# Editing a nanobody against a putative DNA glycosylase

The target is a putative 3-methyladenine DNA glycosylase from Acidobacteriota.

Target sequence: MKPAPPETHTVRGAIEPLPFQAVERLAPLPRGFYQRDTVQVARELLGKLIVRRVPTGVVVARLVEVEAYLGVEDPACHTFRGRRTRRTETMWGEAGHLYVYFVYGMHHCANVVTRGVGVPEAVLLRGAVVGCGALPPLEAVPGGGDGCLLSGPARLTRALAIDLRHNGMDLTAGAELFLADDGCSLAPGWVQALPRVGVHYAGEAAGWPLRFVVAEERGQGAAARGGAGSPAAAGPSRPGPPAGAGRTPGGGRSRGG

Starting nanobody, numbered sequentially along the chain: EVQLVESGGGVVQPGGSLRLSCAASGFTFSTAFLYWYRQAAGIERELIASIIIPSYIDYVKSVKGRFTISRDNSENTMYLQMNSLRAEDTGLYYCATLAKPPGEPPFYDHWGQGTLVTVSS

Co-folded model of the target and the binder:
Amino acid sequence: MKPAPPETHTVRGAIEPLPFQAVERLAPLPRGFYQRDTVQVARELLGKLIVRRVPTGVVVARLVEVEAYLGVEDPACHTFRGRRTRRTETMWGEAGHLYVYFVYGMHHCANVVTRGVGVPEAVLLRGAVVGCGALPPLEAVPGGGDGCLLSGPARLTRALAIDLRHNGMDLTAGAELFLADDGCSLAPGWVQALPRVGVHYAGEAAGWPLRFVVAEERGQGAAARGGAGSPAAAGPSRPGPPAGAGRTPGGGRSRGG
Amino acid sequence: EVQLVESGGGVVQPGGSLRLSCAASGFTFSTAFLYWYRQAAGIERELIASIIIPSYIDYVKSVKGRFTISRDNSENTMYLQMNSLRAEDTGLYYCATLAKPPGEPPFYDHWGQGTLVTVSS
């Protein structure tokens, strides 16, 4: 894999929006996509597009890194053991809403709420590739070619101008910010499951493979037969991100706890 | 090296029950994510039940209340108890895992060969 460019091309100037027509055929992912098992949603979000409309056009990025946060059972999640605060209230609501958290001084983290009302699970958006002057192609995703890699949740939100005004936004409405599927599929073996970043305080949970990353194909993968891509975060914005749960693919919980 | 072997499939009448087993080897079973999928003819493979962490179990709506997933770490075996079976439950049932061989990350998906369940009068 080629090394990521430093901080995107924003060092050489702001990311220039595409014409609005660049995304006219993209539809927002529907509520039912988010109302599913949080790990499945996280894995399926890899390779999807983030569409951010601004007054002069649209900024589009392809997701390459996400983390799943499993709510009340997850020591890394802000809603662990049912903690419910004004900050985390969005996570307790309906799936398909954006949860944005601010860490004083510098950082917003954007999370997609999953499962359903009362199940506070979410997927942290950690990394994406922005295409220069065009939609970011799937082939650029792991290598980065001429694309700009937005590595880490803070760089992602900064480049896409996501802040607290977007907290609670309904991603299914297709307004100024939504996620979309342009029909591209990731190659087998390009997706790796890894431990989450910056959650060492969570004990055993720090080792759970809840971070999903697009990586360069290495000529081998443990992607065995079948390819059922059950696709499957919040990150270092401490206090940590939250979690939620969808109901669409089942959603029963038998949690000790 | 990683092996998942399903068993327990068969033919059963509507309203009947079956218990599927998935014997696992070649990875640390107790910390792995475990899944059951099914595939009906002409349809893509569907996740139906999962155990993600020790106490986190989930089901798709169509099987919730009828199917029970469980694991026995001492036997490295996962189970699917299927009750109140319906014709639409007919299909090939796969166990799957997100696991790593002994060593460092990353984790990878692994699949069994599947066991056939037929629900017919």

All structures here are computer models, and every effect on binding is predicted from them rather than measured.

## The CDR2 and CDR3 loops

Q: Binder Ile53, in CDR2, rests against target Glu73 and Trp208. Is the candidate with I53G predicted to bind worse than the starting design?

A: Yes, far worse, so the start remains the running best. The candidate cannot be placed reliably on the target. Glycine probably gives up useful packing and loosens the loop.

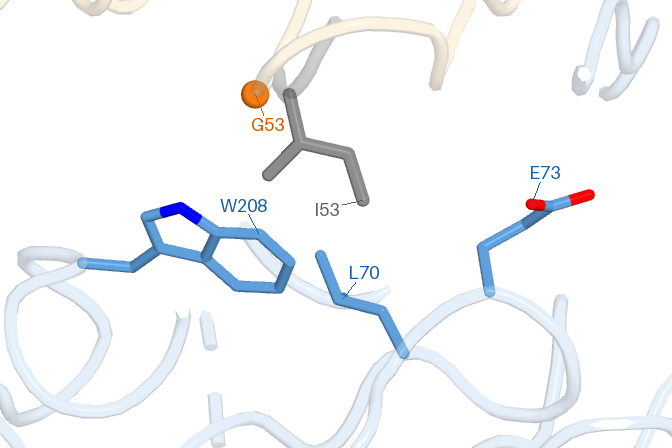
I53G is overlaid on the earlier pose, with the old side chain in gray, the new residue in orange, and target Leu70, Glu73 and Trp208 in blue. The close-ups each come from a single predicted structure, whose polar contacts are dashed; the text follows the consensus of the predictions, so the two can differ.

Q: Binder Glu104, in CDR3, has no stable contact with the target. What is the call on E104R: keep, cut, or indifferent?

A: Cut; predicted binding worsens sharply. No dependable binding arrangement emerges, and the contacts do not explain why.

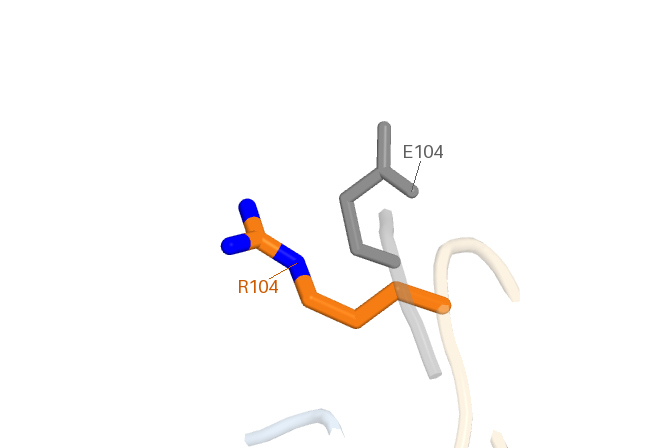
E104R is shown with no target residue near enough to draw.

Q: Does I53P, replacing the binder isoleucine beside target Glu73 and Trp208, favour binding or disfavour it?

A: It strongly disfavours predicted binding, leaving the binder's placement uncertain. Proline restricts the backbone where glycine frees it, so the shared problem may be the loss of isoleucine's shape.

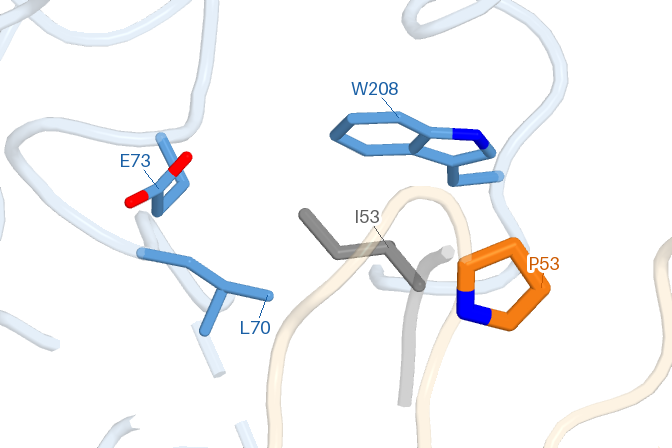
I53P is overlaid on the earlier pose beside target Leu70, Glu73 and Trp208.

Q: Binder Ile52 grazes target Asp37, Val39 and Leu70, while binder Tyr108 lies against target Gly221 and Ala222. Is I52F with Y108M positive, negative, or null for affinity?

A: Negative, the prediction says, and the new contacts cannot be assigned reliably. Phenylalanine may crowd CDR2, or methionine may replace a flat ring poorly, but neither edit is tested alone.

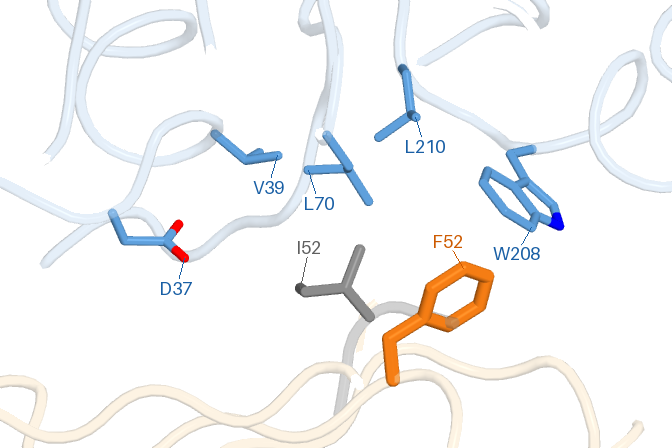
I52F is shown with target Asp37, Val39, Leu70, Trp208 and Leu210.

Q: Binder Phe107 contacts target Ala193 and Pro209, and its backbone hydrogen-bonds to that of Ala193. Is the binder worse after F107T than the running best?

A: Yes, it is predicted to bind far worse, with no trustworthy pose. Threonine could make the same backbone bond, which suggests that the ring's packing helps hold CDR3 against the target strand.

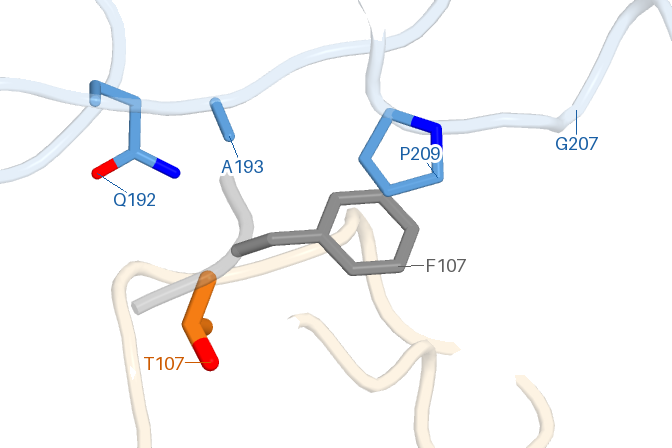
F107T is shown with target Gln192, Ala193, Gly207 and Pro209.

## CDR3 and the region around target Arg43

Q: Binder Pro105 touches target Pro195, and binder Asp109 forms a salt bridge with target Arg43. What is the call on P105R with D109F: keep, cut, or indifferent?

A: Keep; predicted binding improves greatly, and this candidate becomes the running best. In a shifted pose, binder Phe109 lies against target Arg43, and binder Arg105 meets target Leu194, though near the like-charged Arg211. Binder Tyr108 trades target Ala222 for packing and a hydrogen bond with Gln192, while binder Leu98 loses target Pro209.

An aromatic ring can cover an arginine without the cost of stripping water from a carboxylate. That may help, but the gain belongs to the two edits together.

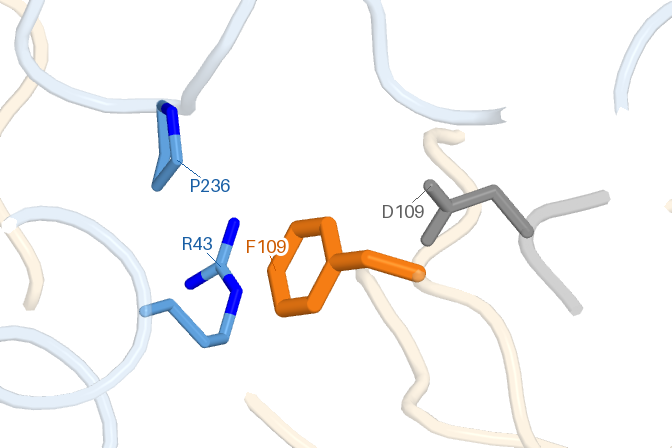
D109F is shown with target Arg43 and Pro236.

Q: Binder Glu104 still lacks a consistent target partner. Does E104R favour or disfavour binding in the new running best?

A: It again strongly disfavours predicted binding, and the pose is unresolved. Direct contacts offer no explanation, though reversing the charge might disturb the loop or repel target arginines.

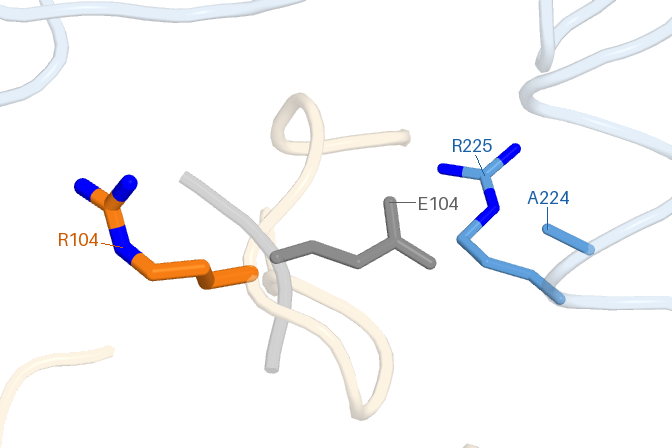
E104R is overlaid on the earlier pose near target Ala224 and Arg225.

## CDR2 and the region around target Glu73

Q: Binder Ser55 hydrogen-bonds to target Glu73. Is S55K positive, negative, or null for affinity?

A: Positive in the prediction, so S55K joins the running best. The binder shifts, the hydrogen bond goes, and both Lys55 and Ile53 of the binder lean on target Glu73. A positive charge plausibly suits this acidic area, although no salt bridge appears.

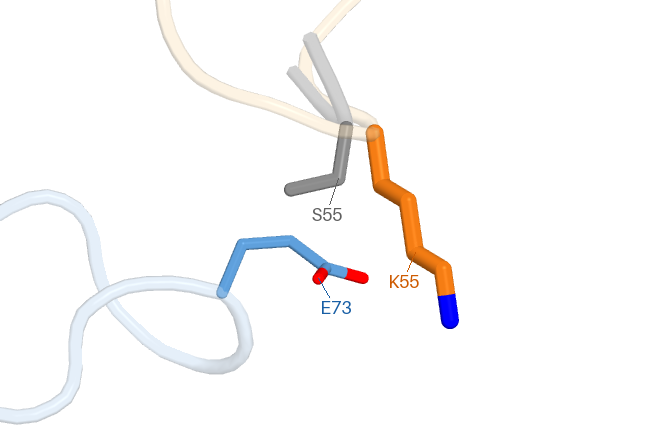
S55K is shown with target Glu73.

Q: Binder Lys55 now sits against target Glu73. Is the binder worse after K55Y than the running best?

A: Yes, modelled binding is much worse, and lysine stays. Tyrosine still touches target Glu73 and hydrogen-bonds to its backbone. However, the pose moves, separating binder Ile53 from target Glu73 and binder Tyr56 from target Leu70. Those losses, along with the lost charge, may outweigh the new bond.

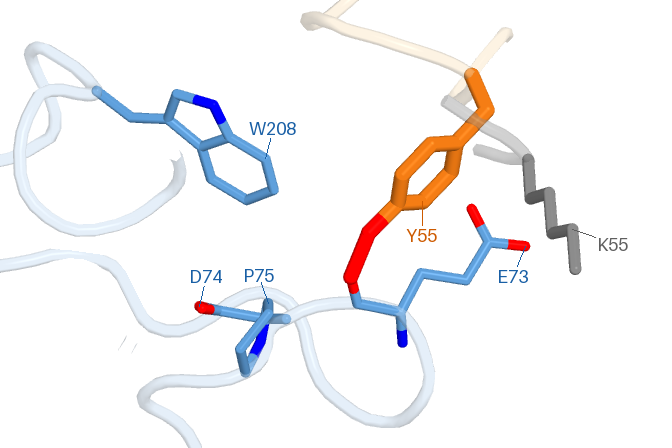
K55Y is shown with target Glu73, Asp74, Pro75 and Trp208.

Q: Binder Tyr56 contacts target Leu70 and Glu121, and hydrogen-bonds to target Arg115 and Glu121. What is the call on Y56R: keep, cut, or indifferent?

A: Keep; computed binding improves, and Y56R is carried forward. The arginine forms salt bridges with target Glu73 and Glu121 and a hydrogen bond to the backbone of Leu70. Pairing with both acids apparently compensates for having target Arg115 nearby.

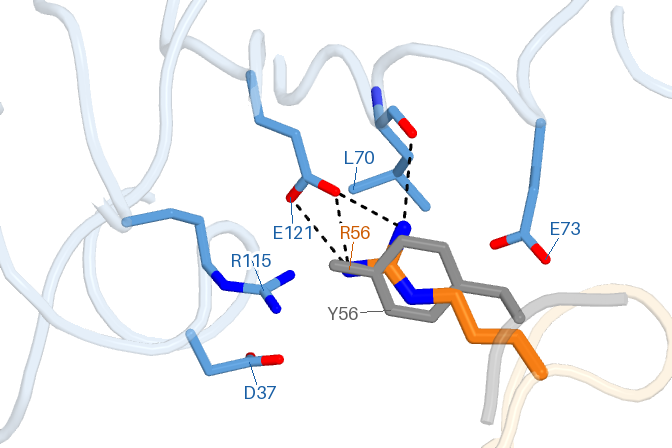
Y56R is shown with target Asp37, Leu70, Glu73, Arg115 and Glu121.

## The ends of CDR2 and CDR3

Q: Binder Asp58 lies near the like-charged target Asp37, and binder Phe109 rests on target Arg43 and Ala233. Does D58W with F109W favour binding or disfavour it?

A: The pair heavily disfavours predicted binding and is dropped. Binder Trp58 contacts target Arg36, Asp37 and Arg115, while binder Trp109 keeps only Arg43.

As the pose shifts, binder Arg56 swaps its salt bridge with target Glu73 for one with Asp37, and its backbone bond to Leu70 gives way to packing. Binder Tyr108 also loses target Gly189. The added bulk may displace better interactions, though either edit could be responsible.

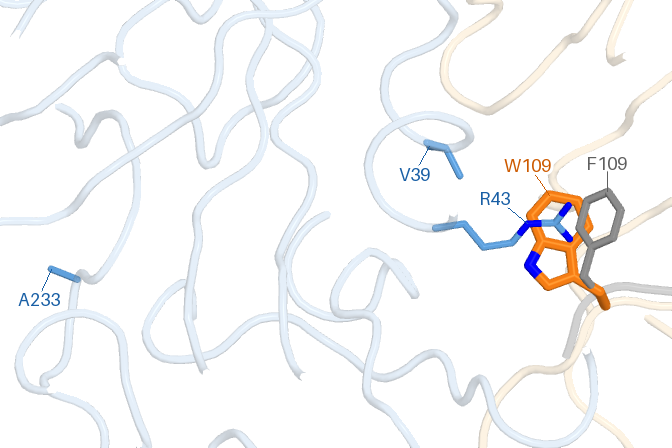
F109W is shown with target Val39, Arg43 and Ala233.

Q: Binder Phe109 touches target Arg43 and Ala233, and binder His110 touches target Ala224. Is F109W with H110E positive, negative, or null for affinity?

A: Strongly negative, by prediction, so neither edit is kept. The binder adopts a different pose, in which its Trp109 only brushes target Arg43 and Thr248 and its Glu110 has no stable partner. Both candidates with F109W fare badly, which casts suspicion on the larger ring without isolating it.

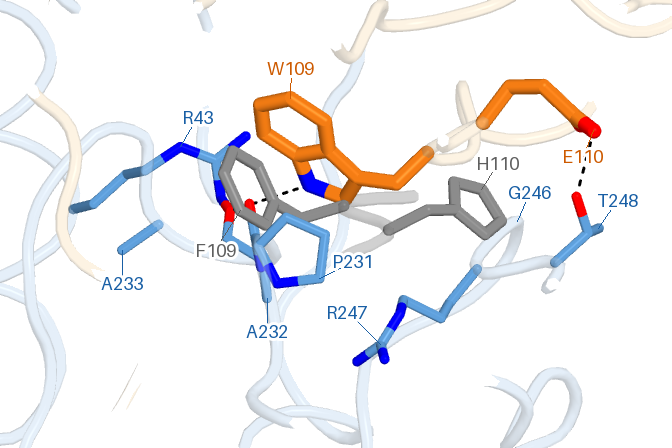
F109W and H110E are shown with target Arg43, Pro231, Ala232, Ala233, Gly246, Arg247 and Thr248.

Q: H110V alone replaces the binder histidine beside target Ala224. Is this candidate a worse binder than the running best?

A: No, it is expected to bind about the same, and the running best is unchanged. The pose shifts and valine makes no lasting contact, suggesting that the histidine's contact contributes little.

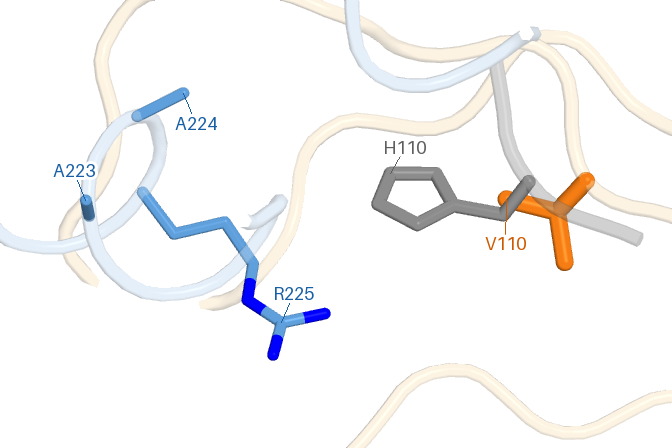
H110V is shown with target Ala223, Ala224 and Arg225.

## CDR2 beside target Trp208

Q: Binder Ile53 now nestles against target Leu70 and Trp208. What is the call on I53Y: keep, cut, or indifferent?

A: Cut; predicted binding worsens. Tyrosine retains target Trp208 and hydrogen-bonds to Glu204, but loses Leu70. The pose shifts, breaking the salt bridge between binder Arg56 and target Glu73. Taken with glycine and proline, this suggests that the site suits isoleucine's medium-sized, branched, hydrophobic shape.

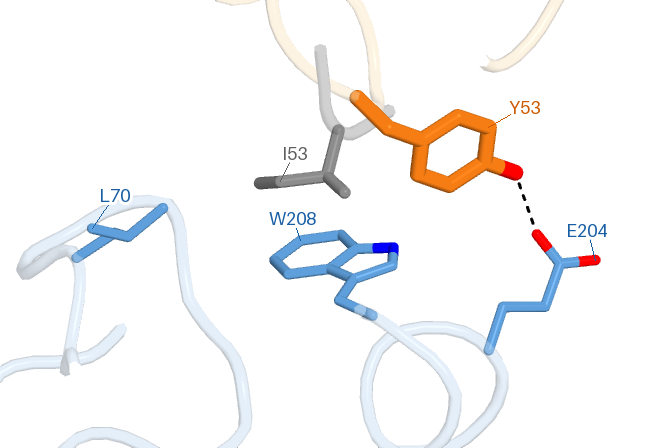
I53Y is shown with target Leu70, Glu204 and Trp208.

## The whole interface

The best design overall carries S55K, Y56R, P105R and D109F, and is predicted to bind far better than the start, with a confidently modelled interface.

Final sequence: EVQLVESGGGVVQPGGSLRLSCAASGFTFSTAFLYWYRQAAGIERELIASIIIPKRIDYVKSVKGRFTISRDNSENTMYLQMNSLRAEDTGLYYCATLAKPPGERPFYFHWGQGTLVTVSS

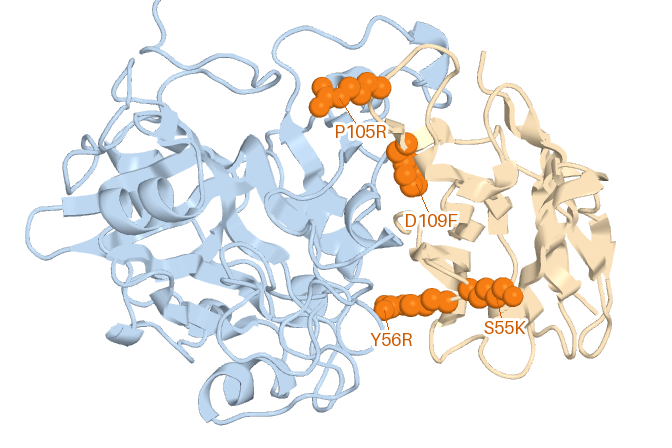
The final complex shows the target in pale blue, the binder in pale orange, and side chains that differ from the start as orange spheres.

In CDR2, the predictions favour isoleucine at 53 against target Leu70 and Trp208, and arginine at 56 bridging target Glu73 and Glu121. They also prefer lysine at 55 to serine or tyrosine, although it has no clear contact in the final model.

In CDR3, they favour an aromatic ring at 107 against target Ala193 and Pro209, and phenylalanine at 109 on target Arg43, introduced together with arginine at 105. Binder Tyr108 hydrogen-bonds to target Gln192. Binder Phe33, Leu98 and Pro106 add nonpolar packing, and framework Tyr37 and Leu47 meet target Gln40, but these supporting positions are untested. Binder position 110 tolerates valine.

The predictions argue against glycine, proline or tyrosine at binder position 53, tyrosine at 55, arginine at 104 and threonine at 107. They also disfavour I52F with Y108M, and F109W with either D58W or H110E. On this target, a bulky residue's new contacts seem a poor trade when its neighbours lose theirs.